The target was an adenylyltransferase AadA C-terminal domain-containing protein from Pseudomonadota.

Target sequence: MLTLARMWRTSTTGDFITKDAAATWAANQMPDQEAGTLIHAREAYLGKVRDDWGNRQSASERTATFLRQRVLELL

Starting minibinder sequence: SSFSEAFSEELEAETEAAIEEIEKLLKELKNQDLKDAYAEVKDMFRDLKDEFKAAKKGEQMSPEIVAEAIELLKKLIKKFLRKAA

A model of the two together, with the target as the first chain:
Amino acid sequence: MLTLARMWRTSTTGDFITKDAAATWAANQMPDQEAGTLIHAREAYLGKVRDDWGNRQSASERTATFLRQRVLELL
Amino acid sequence: SSFSEAFSEELEAETEAAIEEIEKLLKELKNQDLKDAYAEVKDMFRDLKDEFKAAKKGEQMSPEIVAEAIELLKKLIKKFLRKAA
């Protein structure tokens, strides 16, 4: 899902930023629940929390679907 | 092989082919800004390949969503990078 956030940023602005910066940029423009899931992925990528998605699969599917749709409508 | 296995193999090969094509372009391109942009897109393809492999472990995208992300990244190239050429 972090790569989708990068793609959304690039499709919007034409520039390229890191995965962690893209997650922050995208989360500020998302519903709170999906934004929280994206920030959890960012923290796991940075090694700040365990990469444990056992009870988060539905949340991650919704978040990835949101991000995909944002990219699709700009292309 | 099953349909899932054939789809996975095709997706991985398609992603690797895209990475190789970009590597050839990076050797030929003179415009540094365009080279930098294609290098970032190469990294995105590499990341999507890794995310696809992680999907079996509950990395949070289904293989179908990753496949769609790869197709969207190809469209991003056509829209934003190939227009400059």

Every structure and binding outcome described here was computed, not measured by experiment.

Trial 1 made two changes in the binder's third helix, A69T and L76S. Ala69 had rested against the target's Leu4, and Leu76 against its Met7, Thr10 and Leu75. Predicted affinity was far lower than for the starting design, which remained the incumbent. The variant could not be placed reliably on the target. A small polar serine probably covered this largely hydrophobic patch poorly, although the threonine may have contributed.

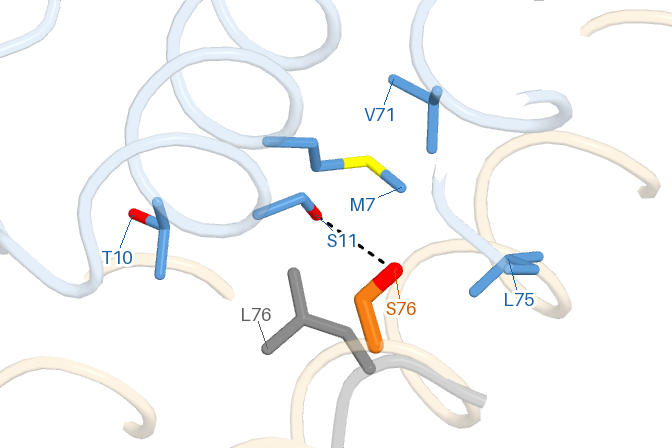
L76S near the target's Met7, Thr10 and Leu75, with the old side chain gray, the new one orange and target residues blue. Only one of the repeated predictions is pictured each time, with dashes for its possible hydrogen bonds; the text goes by what most predictions agree on, which may be fewer bonds.

Trial 2 combined E40K in the second helix with I65F in the third. Glu40 had formed a salt bridge with the target's Arg6 and leaned on its Phe16, while Ile65 had touched its Ala64. Computed binding fell sharply, and no dependable complex emerged. Lysine would set a positive charge beside an arginine, and phenylalanine might have been too bulky for its site.

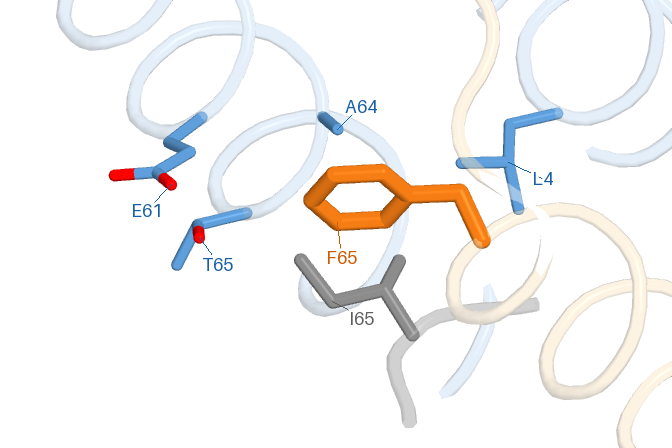
I65F beside the target's Leu4, Glu61 and Ala64.

In trial 3 the changes were D47L and S62A. Asp47, in the second helix, had paired with the target's Lys19, and Ser62, in the following loop, had grazed its Glu61. The result was a large predicted loss, with the binding arrangement left uncertain. Leucine cannot complement a lysine's charge, which offered one possible explanation.

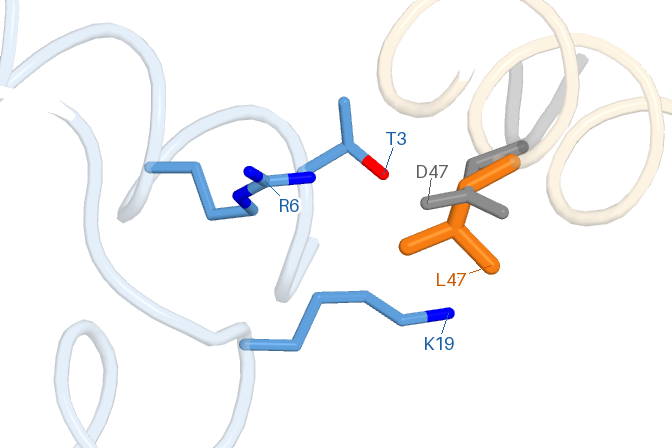
D47L, laid onto the earlier design's pose, near the target's Thr3, Arg6 and Lys19.

Trial 4 introduced M44Q and K79Y. Met44, in the second helix, had lain across the target's Thr3, Arg6 and Phe16. Lys79, in the third, had hydrogen-bonded to the backbone of the target's Leu74 and touched its Leu75. Computed binding went down steeply. No trustworthy placement was found, perhaps because glutamine was too polar for methionine's niche or tyrosine could not reproduce lysine's flexible reach.

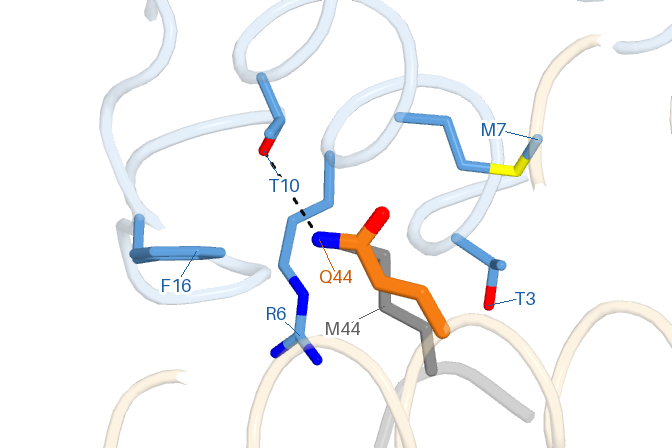
M44Q among the target's Thr3, Arg6 and Phe16.

Trial 5 tried M44F with E51Y, replacing the same methionine and a second-helix glutamate that had hydrogen-bonded to the target's Thr3. Predicted affinity was again much lower, and the complex was poorly defined. Position 44 may have needed a side chain both nonpolar and pliable, though neither change there was tested alone.

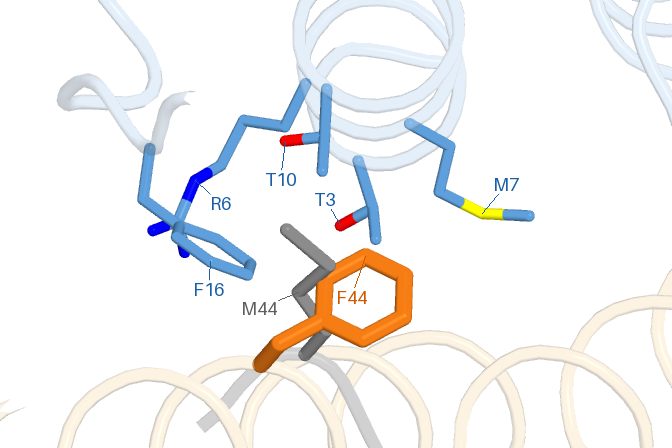
M44F, laid onto the earlier design's pose, near the target's Thr3, Arg6 and Phe16.

Trial 6 paired S62T with A69E, at the serine bordering the target's Glu61 and the alanine facing its Leu4. A predicted loss followed. Thr62 only brushed the target's Gln57 and Glu61, and Glu69 still met Leu4. The binder's Ile65 picked up the target's Glu61, but both it and Met61 left the target's Ala64, and the binder's Gln60 lost a backbone hydrogen bond to the target's Ser60. A larger, charged residue at 69 may have nudged this region out of place.

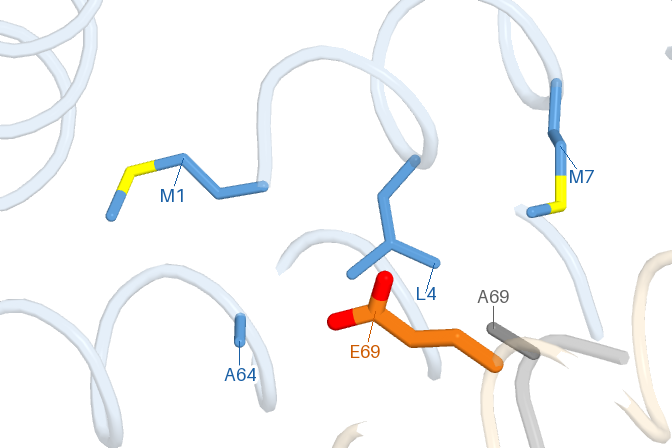
A69E near the target's Met1, Leu4 and Ala64.

Trial 7 brought E40Q and I65V, altering the partners of the target's Arg6 and Ala64. Computed binding was essentially unchanged, and the incumbent stayed. Gln40 hydrogen-bonded to Arg6 and kept its contact with Phe16, while Val65 only skimmed the target's Glu61 and Ala64. A neutral hydrogen-bonding group of the same length could apparently stand in for the glutamate.

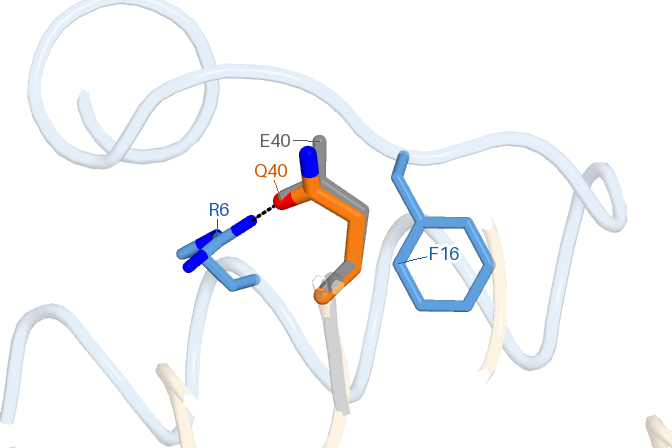
E40Q beside the target's Arg6 and Phe16.

Trial 8 combined D47E, at the aspartate paired with the target's Lys19, with I65F, at the isoleucine on its Ala64. Predicted affinity was far lower, and no reliable complex was obtained. Both variants carrying Phe65 had now behaved this way, suggesting crowding, although the longer acid at 47 could not be cleared of blame.

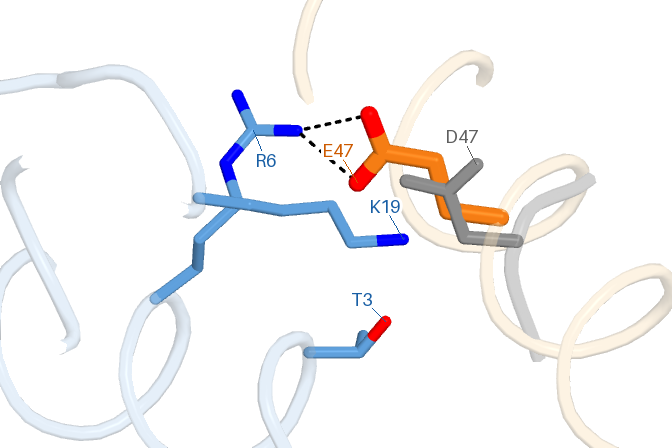
D47E near the target's Thr3, Arg6 and Lys19.

Trial 9 made E68R and K75T in the third helix. Glu68 had lain against the target's Arg68 in a salt bridge, and Lys75 had lightly touched its Leu75. The predicted loss was large, and the binder's position became uncertain. Repulsion between facing arginines was a plausible cause.

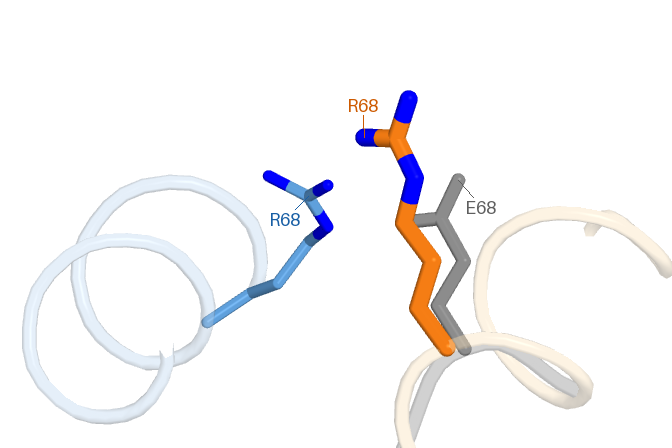
E68R, laid onto the earlier design's pose, with the target's Arg68.

In trial 10, E40D and E68M replaced the glutamates bridged to the target's Arg6 and Arg68. Computed binding went down a long way. Asp40 nevertheless kept both its salt bridge and its contact with Phe16, and Met68 lay against Arg68 without a charge to offer. The missing ion pair may have mattered, but the contacts did not explain so large a fall.

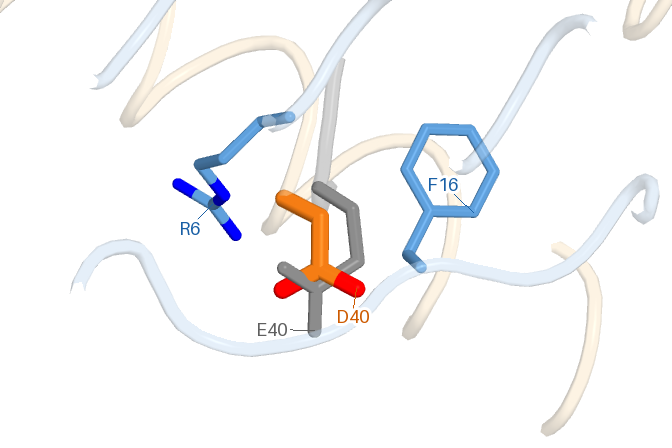
E40D beside the target's Arg6 and Phe16.

Trial 11 tested E40I with L73A. Glu40 had engaged the target's Arg6 and Phe16, and Leu73, in the third helix, had covered its Met7. Predicted affinity was lower. Ile40 retained only Phe16, and Ala73 scarcely reached Met7. The binder's Met44 shifted from Phe16 to Met7, and its Glu51 and Gln60 lost hydrogen bonds. Removing a polar partner for Arg6 and thinning the hydrophobic contact probably outweighed the contacts gained elsewhere.

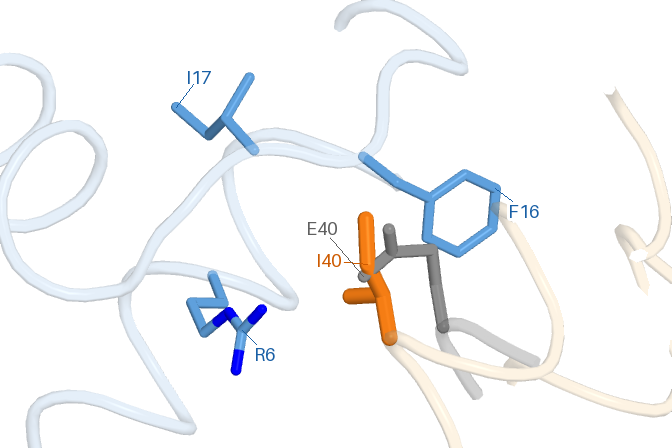
E40I near the target's Arg6, Phe16 and Ile17.

Trial 12 made K27A in the first helix and P63M at the start of the third. Neither original residue had been in consistent contact with the target. Computed binding went up, and the variant became the incumbent. The new residues also stayed off the interface, but the binder's Gly58 gained a backbone hydrogen bond to the target's Gln57, and Ile65 reached the target's Glu61. The effect was presumably indirect, perhaps because removing proline let the neighbouring loop settle differently.

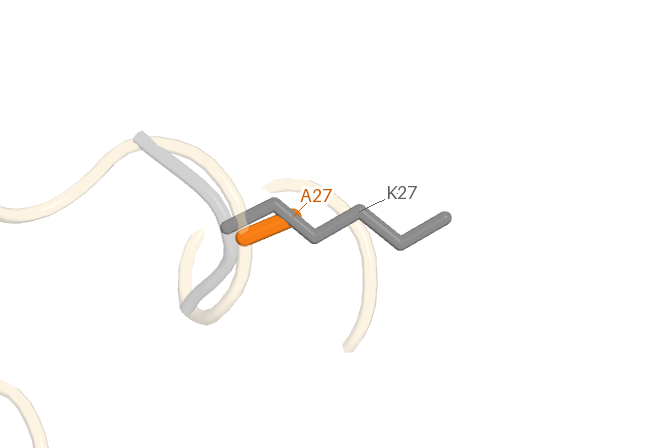
K27A, with no target residue close enough to be drawn.

Trial 13 added M61L and K79R to this new incumbent. Met61, in the loop, had touched the target's Met1 and Ala64, and Lys79 had engaged its Leu74 and Leu75. The outcome was a predicted loss, and both changes were dropped. Leu61 lay against the target's Ser60, Glu61 and Ala64, while Arg79 kept the bond to Leu74 but left Leu75. The binder's Gly58 lost its new hydrogen bond, and Ile65 left Ala64. Arginine may have fitted less well, or leucine may have sat awkwardly beside Ile65.

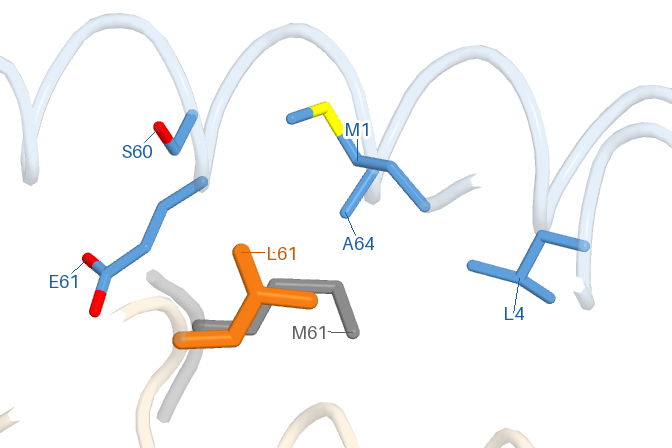
M61L near the target's Met1, Ser60, Glu61 and Ala64.

Trial 14 combined V41F and E68D. Val41, in the second helix, had touched the target's Phe16, and Glu68 had paired with its Arg68. Predicted affinity was higher, so both changes passed into the incumbent. Phe41 spanned the target's Thr10 and Phe16, and Asp68 preserved the salt bridge. The binder's Leu72, Leu76 and Phe80 gained contacts with the target's Arg68, Ser11 and Phe16, respectively. Fuller packing around the new ring probably compensated for hydrogen bonds lost by the binder's Glu51 and Gly58, though the two changes were not separated.

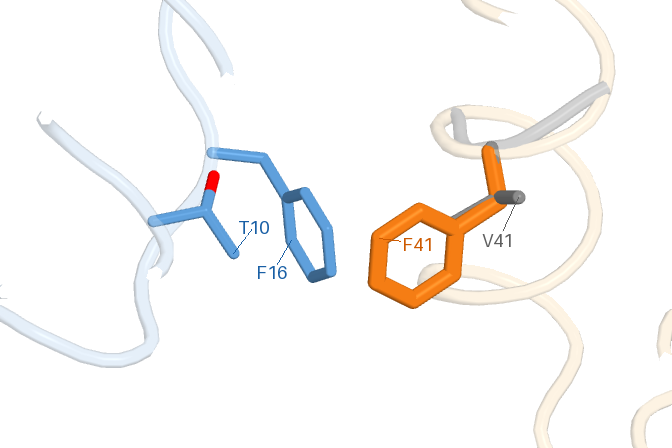
V41F beside the target's Thr10 and Phe16.

Trial 15 paired M61L with I65S. By then Met61 only grazed the target's Met1, Ser60 and Ala64, and Ile65 rested on its Glu61. A predicted gain made this variant the incumbent. Leu61 settled against the target's Ser60, Glu61 and Ala64, and Ser65 hydrogen-bonded to its Glu61 and Arg68. The binder's Gln60 and Ser62 gained hydrogen bonds to the target's Asp51 and Glu61, respectively, while Asp68 gave up its salt bridge. A small hydroxyl side chain likely suited these charged neighbours. Since M61L had also featured in a loss, its value may have depended on the accompanying residues.

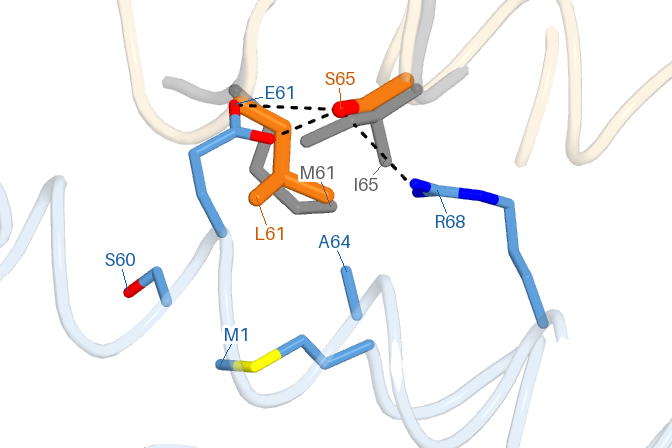
M61L and I65S near the target's Ser60, Glu61, Ala64 and Arg68.

Trial 16 introduced K53E, at a second-helix position with no lasting target contact, and A69S, at the alanine against the target's Leu4. Computed binding held roughly level, and the incumbent was kept. Glu53 stayed off the interface. Ser69 traded Leu4 for a hydrogen bond to the target's Arg68, which the binder's Ser65 backbone and Asp68 also engaged. Serine was apparently small enough to be tolerated, but the added polar contacts brought no net benefit.

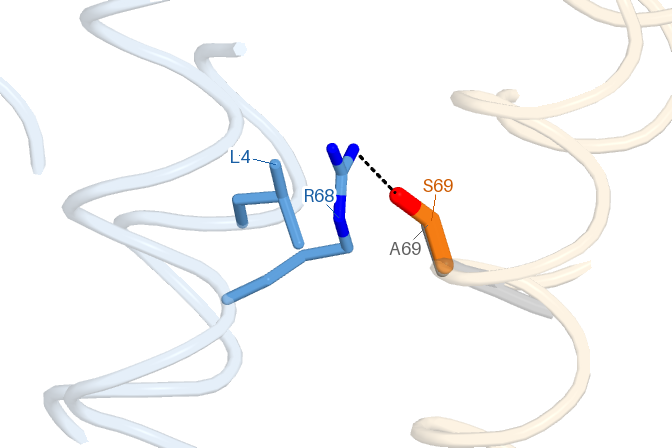
A69S with the target's Leu4 and Arg68.

The best design overall came from trial 15 and carried K27A, V41F, M61L, P63M, I65S and E68D. Its predicted affinity was far higher than that of the start, and its interface was modelled with confidence.

Final sequence: SSFSEAFSEELEAETEAAIEEIEKLLAELKNQDLKDAYAEFKDMFRDLKDEFKAAKKGEQLSMESVADAIELLKKLIKKFLRKAA

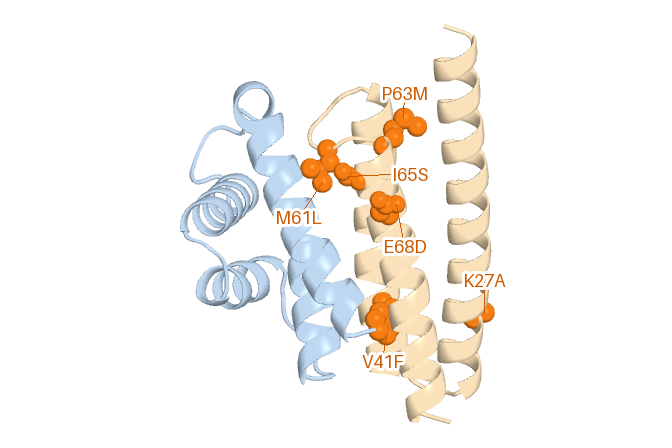
The whole final complex, with the target pale blue, the binder pale orange and side chains that differ from the start shown as orange spheres.

The predictions favored a hydrophobic centre built from the binder's second and third helices: an aromatic ring at 41 against the target's Thr10 and Phe16, a flexible methionine at 44, and leucines at 72, 73 and 76 over its Val71, Met7 and Leu75. Position 69, facing the target's Leu4, did best when small.

Around that centre, they favored glutamate or glutamine at 40 for the target's Arg6, aspartate at 47 for its Lys19, and lysine at 79 for its Leu74 and Leu75. Leucine at 61 with serine at 65 suited the region around the target's Glu61. An acid was preferred at 68, although its salt bridge proved dispensable once Ser65 engaged the target's Arg68.

Predicted losses accompanied positive charges facing the target's arginines, bulk at 65 or 69, replacement of Met44 and shrinkage of Leu73 or Leu76. Because the changes came in pairs, each of these preferences remained an inference.